Student: How can a nanobody grip a site that mixes oily side chains, acidic groups and exposed loop backbone? That is the problem posed by this glyoxalase from Pseudomonadota.

The target sequence is: MEQNIRHAANWFEIPVQDLPRAQRFYETLLGHPLRLEQLGAYSLAVFPSDAAGAGGCLLHGGETPAPSTQGTLVYLNAMPSLDTVVARVEAAGGKVSMPRVDLPGDLGCFAHVLDTEGNRIGLHALA

The starting nanobody is: QVQLQESGGGLVQAGGSLRLSCAASGNPSSRIVMGWYRQAPGKEREFVAAILGGGITAYADSVKGRFTISRDNAKNTVYLQMNSLKPEDTAVYYCASRVGQYWGQGTQVTVSS

Modelled complex:
Amino acid sequence: MEQNIRHAANWFEIPVQDLPRAQRFYETLLGHPLRLEQLGAYSLAVFPSDAAGAGGCLLHGGETPAPSTQGTLVYLNAMPSLDTVVARVEAAGGKVSMPRVDLPGDLGCFAHVLDTEGNRIGLHALA
Amino acid sequence: QVQLQESGGGLVQAGGSLRLSCAASGNPSSRIVMGWYRQAPGKEREFVAAILGGGITAYADSVKGRFTISRDNAKNTVYLQMNSLKPEDTAVYYCASRVGQYWGQGTQVTVSS
Repeated sequence: MEQNIRHAANWFEIPVQDLPRAQRFYETLLGHPLRLEQLGAYSLAVFPSDAAGAGGCLLHGGETPAPSTQGTLVYLNAMPSLDTVVARVEAAGGKVSMPRVDLPGDLGCFAHVLDTEGNRIGLHALA
Repeated sequence: QVQLQESGGGLVQAGGSLRLSCAASGNPSSRIVMGWYRQAPGKEREFVAAILGGGITAYADSVKGRFTISRDNAKNTVYLQMNSLKPEDTAVYYCASRVGQYWGQGTQVTVSS
């Protein structure tokens, strides 16, 4: 009787006030496009992911929560290199709020940034 | 590896009701955000309804108040309850996950006057 918990998260949503501005930030930061969608009163920019990974989006409209530094901290995938992504943060319009921290062993490294909307987000990579 | 299979379509008279089902399989993360779209002959595919994270539901204006999206206790099936059907609702209805990243093959709904 084996329990197989493959992921701690299945979906995430980052609230944004200005979806085009936020989309430009995350696309510049991560180096890949997000897919725009309109679902009634909600506008989304969807992060790329395969079926095995968690998916997520930027979310605007309807009863979307306000952006905040006080919410859940999601760690976005900064592979292959944390330093490369962090170097783009300020040019993309964000701010580095905690620079690179190395984790022990082979666990990689992380940083925290503020996006253009006022959210605090994490970045993680193995190198 | 995500599989979506619609059922429940058919012919119904105007004013009637139908309930569509979407059986979903594959990674649970690919099935959290589920929705319905439709495509009428000669028209582009359009959004109908979705369940987003946290259970928020969204509807196109043209169906608000008449259609209800829901998810059953098994969490493997999403429903579209369609009430007060109109001939304009005639379309192929598609189930989608991850905001249109994955699609079913569709089920025909025909509303006669």

Tutor: All the structures and outcomes we discuss are computed, and none is measured. Numbering runs sequentially along each chain, without an antibody scheme. Initially, the binder's CDR1 lies against target Asn10 and Trp11, and CDR2 against Glu13, Leu39 and Tyr42. CDR3 reaches both the strands around Trp11 and the loop from Ser49 to Gly53. Each step modifies the baseline, our best design so far.

Student: True or false: S29T in CDR1 is predicted to cost some binding.

Tutor: True, predicted binding falls. Ser29 rests against target Asn10 and hydrogen-bonds to the Gly53 backbone. Threonine keeps the hydroxyl, so its extra methyl may be the difficulty, but the variant cannot be placed reliably enough to tell. Serine stays.

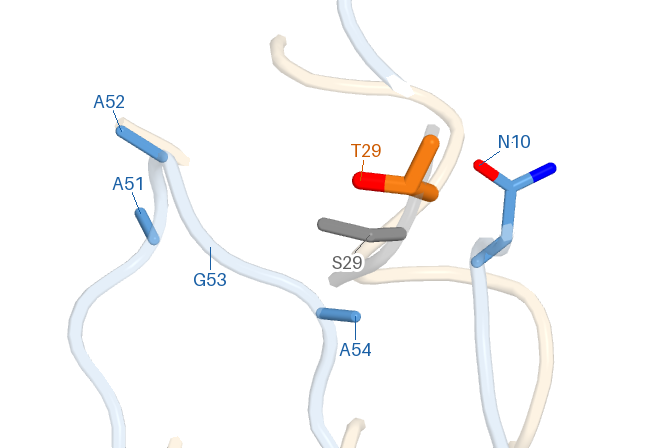
S29T is shown near target Asn10 and Ala51 to Ala54, with the old side chain gray, the new one orange and target residues blue. Here and below, any dashes link polar atoms that lie close in one sampled model; some don't hold up in repeat predictions, and the text doesn't count them.

Student: What is the predicted consequence of R98L with Q101I in CDR3?

Tutor: Decline. Arg98 hydrogen-bonds to target Ser49 and the backbone of Asp50 and Gly53, while binder Gln101 bonds to the Ser49 backbone. Hydrocarbon side chains cannot do that, which may explain why no dependable pose emerges. Neither replacement can be blamed alone, and neither is kept.

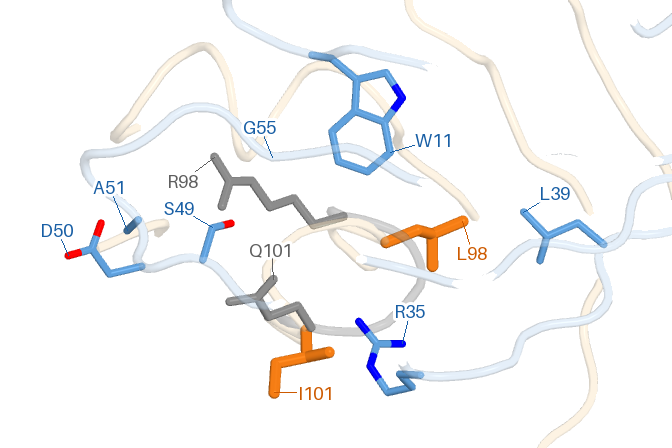
R98L and Q101I are overlaid on the earlier pose, near target Trp11, Arg35, Ser49 and Asp50.

Student: Does I56R in CDR2 cost us anything?

Tutor: No cost; modelled binding holds about level. The binder gives up packing on target Tyr42 and gains a salt bridge to Glu13, apparently an even trade. The baseline keeps Ile56.

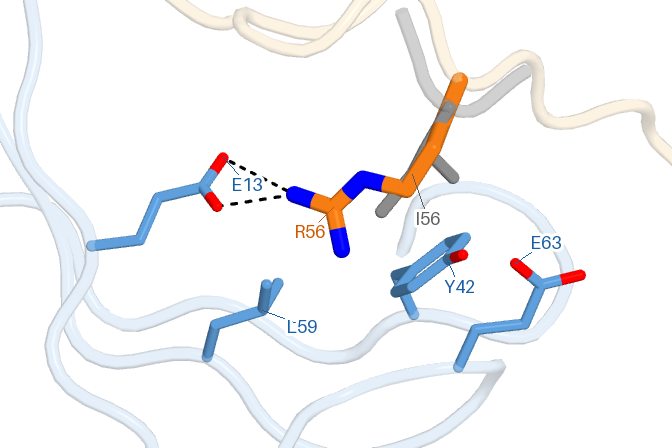
I56R is shown with target Glu13, Tyr42, Leu59 and Glu63.

Student: Classify the predicted effect of L52D in CDR2 on affinity: enhancing, neutral or detrimental?

Tutor: Detrimental, by a large predicted margin. Leu52 lies against target Tyr42, whereas the aspartate variant has no trustworthy placement. It probably suffers both from losing a nonpolar contact and from bringing negative charge near target Glu13. The baseline is unchanged.

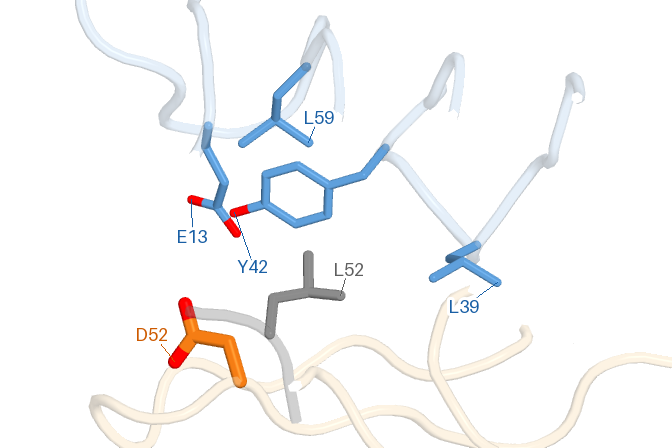
L52D is overlaid on the earlier pose, among target Glu13, Leu39, Tyr42 and Leu59.

Student: What would you anticipate from L52W together with G100N in CDR3?

Tutor: An improvement in predicted binding. Trp52 keeps the contact with target Tyr42, adds Leu39 and hydrogen-bonds to Glu13. An indole offers a broad ring and an NH donor, which seems suited to this mixed patch. Binder Gly100 only grazes target Arg35, while Asn100 sits against Glu37 and hydrogen-bonds to it.

Elsewhere, binder Asn27 gains a bond to the target's Ala51 backbone, and binder Ala50 takes over from Ala58 against Leu39. Binder Arg98 loses its contacts with Trp11 and Arg35. This step cannot divide the credit, and both replacements enter the baseline.

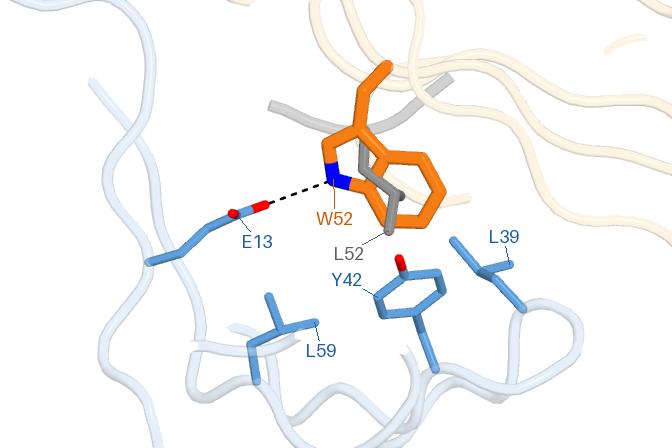
L52W is shown with target Glu13, Leu39, Tyr42 and Leu59.

Student: True or false: I56R, made on this baseline, would cost some predicted binding.

Tutor: False; it gains binding in the prediction. Ile56 only packs against target Tyr42, but Arg56 now keeps that contact while forming the salt bridge to Glu13. Perhaps nearby Trp52 helps position it. A replacement that is neutral in one setting can pay in another, and Arg56 is carried forward.

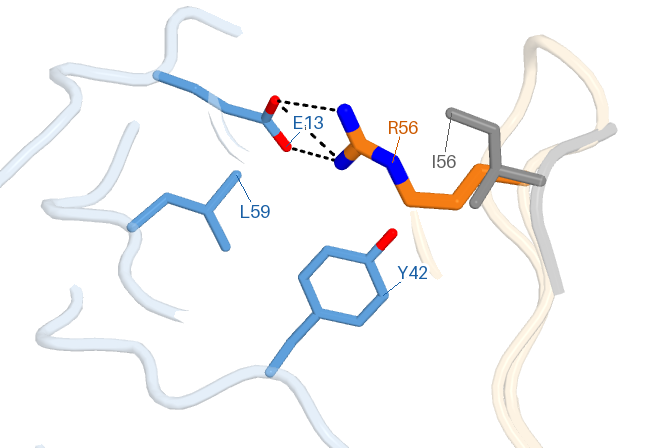
I56R is shown with target Glu13, Tyr42 and Leu59.

Student: Give me a verdict on the computed effect of I32A in CDR1.

Tutor: Improvement. Alanine still touches target Trp11, as isoleucine does, and binder Val33 regains its contact with that ring. The smaller side chain may let the loop settle more comfortably. Ala32 joins the baseline.

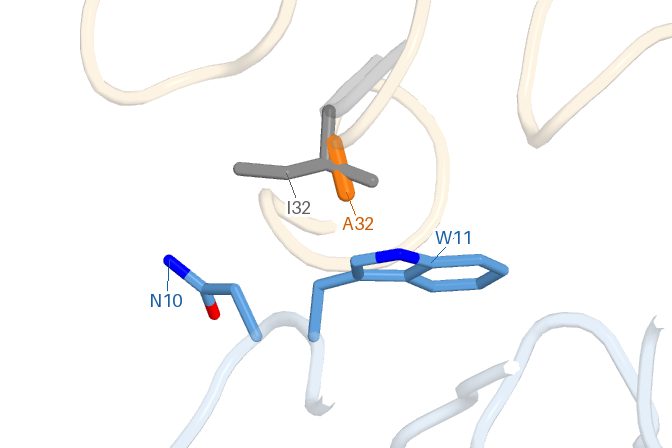
I32A is shown beside target Asn10 and Trp11.

Student: Does R56I with Y59L, both in CDR2, cost us anything?

Tutor: Yes, predicted binding is weaker. Ile56 retains target Tyr42 but loses the salt bridge to Glu13. Binder position 59 only brushes target Gly40 with either side chain, so the lost bridge is the likelier cause, though it is not isolated here. We keep neither.

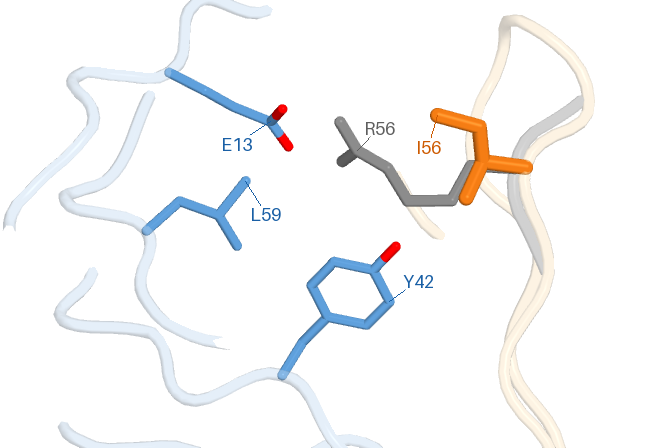
R56I is shown with target Glu13, Tyr42 and Leu59.

Student: Is N100S in CDR3 enhancing, neutral or detrimental?

Tutor: Neutral for computed affinity. Serine gives up the hydrogen bond and packing with target Glu37, and scarcely reaches it or Arg35. That suggests the bond is worth little, and that Trp52 supplies most of the earlier joint gain. Asn100 remains.

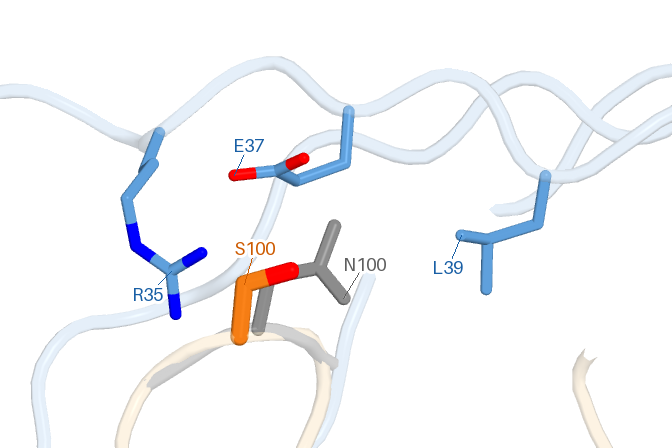
N100S is shown near target Arg35, Glu37 and Leu39.

Student: If we tried V99D in CDR3, what would you expect?

Tutor: A large decline in predicted binding. Val99 nestles among target Trp11, Glu37, Leu44 and Val46. Aspartate keeps only the Val46 contact and the backbone hydrogen bond to Arg35. Stripping water from a carboxylate in a mostly oily pocket, beside another acid, is probably expensive. Valine stays.

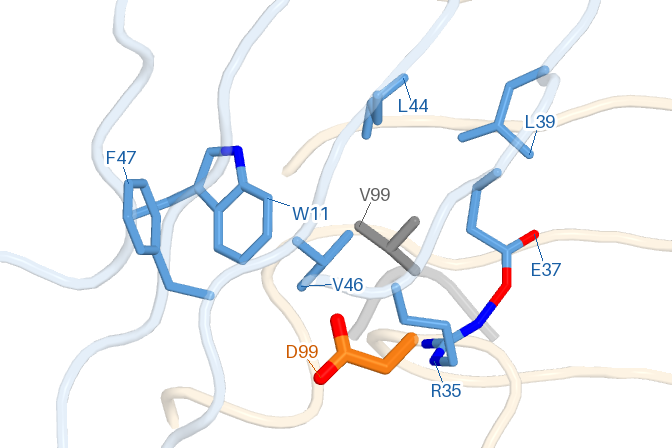
V99D is shown among target Trp11, Arg35, Glu37, Leu44 and Val46.

Student: True or false: N27D in CDR1 with R98K in CDR3 would weaken modelled binding.

Tutor: False; modelled binding improves. Asp27 trades a hydrogen bond to the target's Ala51 backbone for packing against Ala52. Lys98 preserves arginine's bonds to Ser49 and the backbone of Asp50 and Gly53, so either positive donor seems to suit that loop. These contacts do not explain the gain or assign it to one replacement. Both are carried forward.

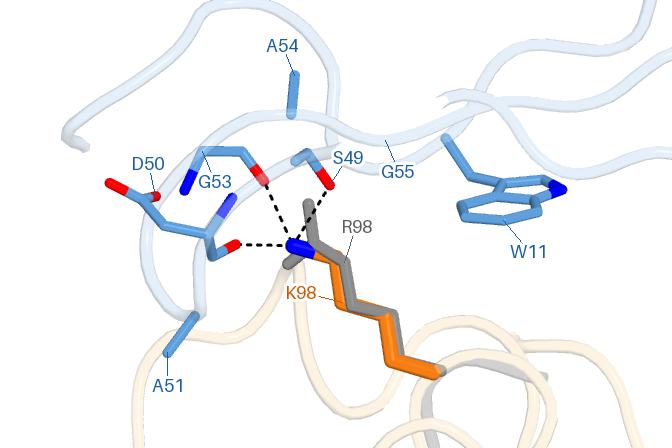
R98K is shown with target Trp11, Ser49, Asp50 and Gly53.

Student: Describe the predicted result of S30R with R31Y, both in CDR1.

Tutor: Decline. Ser30 hardly meets target Ala51 in this baseline, whereas Arg30 lies against it and bonds to its backbone. Binder position 31 has no stable contact either way. Binder Ala32 also gains target Asn10, but Asp27 loses target Ala52 and Ser29 loses its bond to Gly53. Those losses may outweigh the gains, and the pair is dropped.

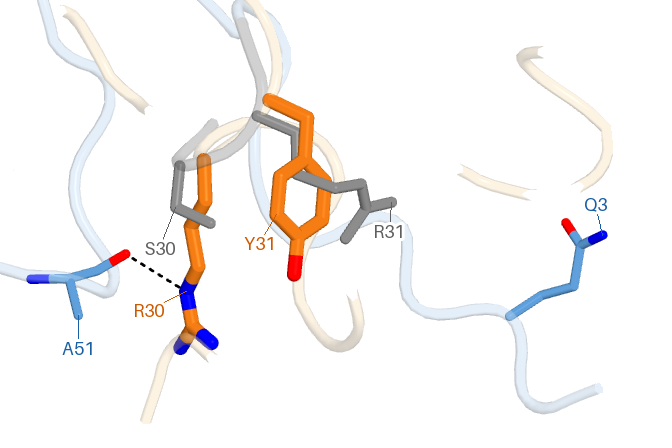
S30R and R31Y are shown with target Gln3 and Ala51.

Student: Is there any cost to V99L in CDR3?

Tutor: Yes, a large loss of predicted binding. Leucine keeps all of valine's contacts and adds target Leu39, which binder Ala58 now touches too. The contacts alone do not account for the loss; possibly the pocket fits valine's short, branched shape and takes leucine only with strain. Val99 stays.

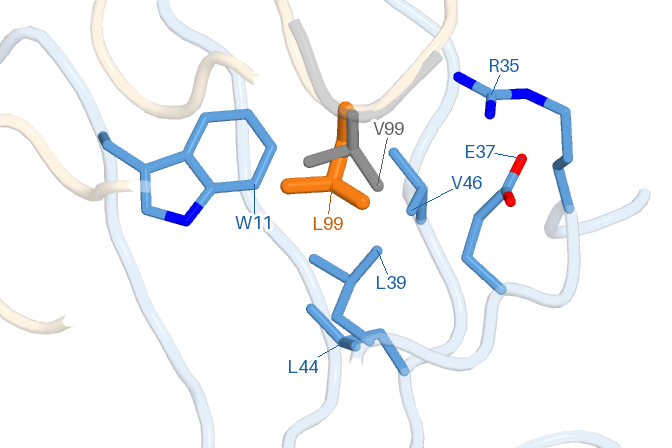
V99L is shown among target Trp11, Glu37, Leu39, Leu44 and Val46.

Student: How would you classify A32V in CDR1: enhancing, neutral or detrimental?

Tutor: Detrimental to expected affinity. Valine keeps target Trp11 and adds Asn10, yet alanine now outperforms both it and isoleucine. I infer that branched bulk fits poorly here, even when it touches more. Ala32 remains.

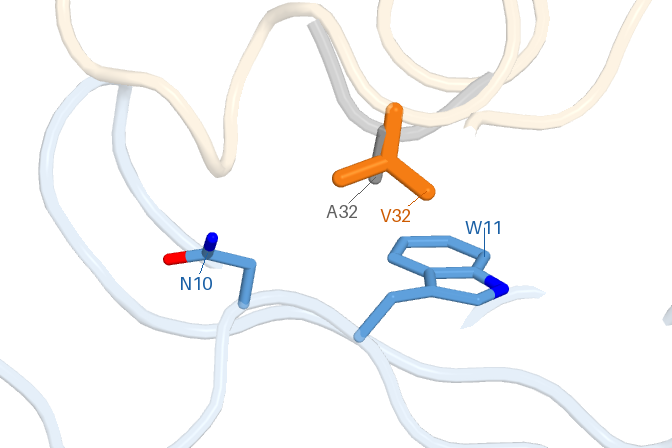
A32V is shown beside target Asn10 and Trp11.

Student: What would you anticipate from W52L with R56I, restoring the original CDR2?

Tutor: A decline in computed binding. Leu52 still meets target Leu39 and Tyr42, and Ile56 meets Tyr42, but both side-chain links to Glu13 vanish. Binder Ser30 regains its bond to the target's Ala51 backbone, apparently without compensating. This patch seems to reward polar pairing as well as packing, and the baseline stands.

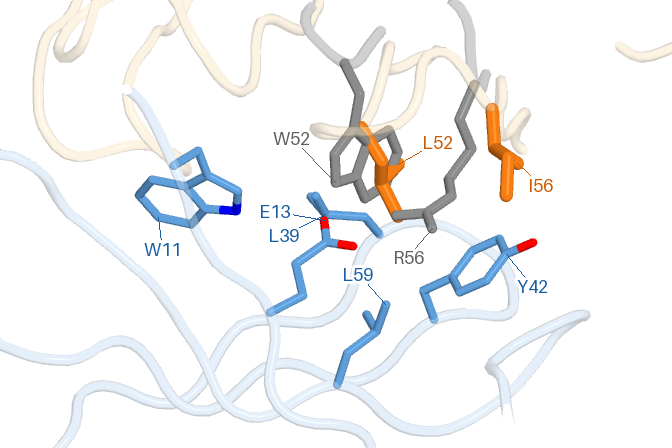
W52L and R56I are shown with target Trp11, Glu13, Leu39 and Tyr42.

Student: True or false: R56A in CDR2 with Y102H in CDR3 is predicted to cost binding.

Tutor: True, and the predicted loss is large. Ala56 holds neither target Glu13 nor Tyr42. His102 still rests on target Ala51 but lacks tyrosine's bond to its backbone. Binder Ala32 gains target Asn10, while Asp27 loses target Ala52. Both shorter side chains may fall short of their partners, but their shares cannot be separated. Neither is kept.

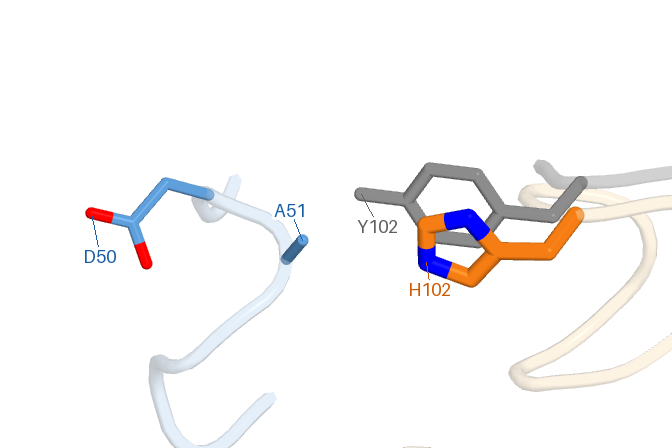
Y102H is shown beside target Asp50 and Ala51.

Student: Which design comes out best overall?

Tutor: The one carrying N27D, I32A, L52W, I56R, R98K and G100N. It is predicted to bind far better than the start, with a confidently modelled interface.

Its sequence is: QVQLQESGGGLVQAGGSLRLSCAASGDPSSRAVMGWYRQAPGKEREFVAAIWGGGRTAYADSVKGRFTISRDNAKNTVYLQMNSLKPEDTAVYYCASKVNQYWGQGTQVTVSS

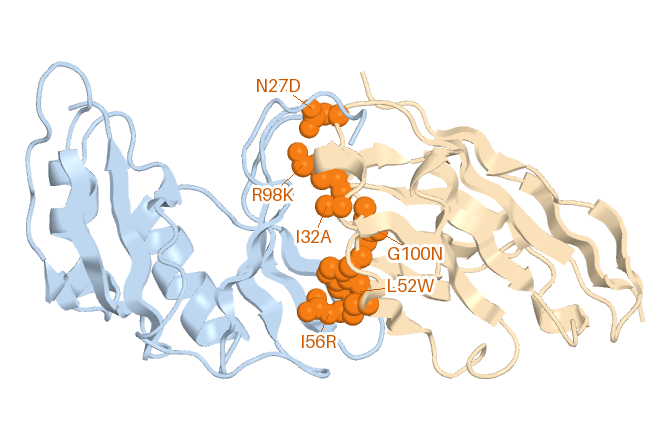
The whole final complex is shown with the target pale blue, the binder pale orange and side chains that differ from the start as orange spheres.

Student: So what does this target want from a binder?

Tutor: The predictions favor side chains that both pack and make polar bonds around target Glu13, Leu39 and Tyr42: tryptophan at binder position 52 and, alongside it, arginine at 56. Binder Phe47, Ala50 and Ala58 add packing there, though they are never varied. Around target Trp11 they favor compact nonpolar residues, especially valine at 99, along with alanine at 32.

For the target loop from Ser49 to Gly53, they favor keeping the binder's hydrogen-bonding Ser29, Gln101 and Tyr102, with Lys98 accompanied by Asp27, although most of that evidence comes from paired replacements. Position 100 accepts asparagine or serine. The predictions argue against aspartate at 52 or 99, extra bulk at 29, 32 or 99, and removing the polar partners of Glu13 or the loop.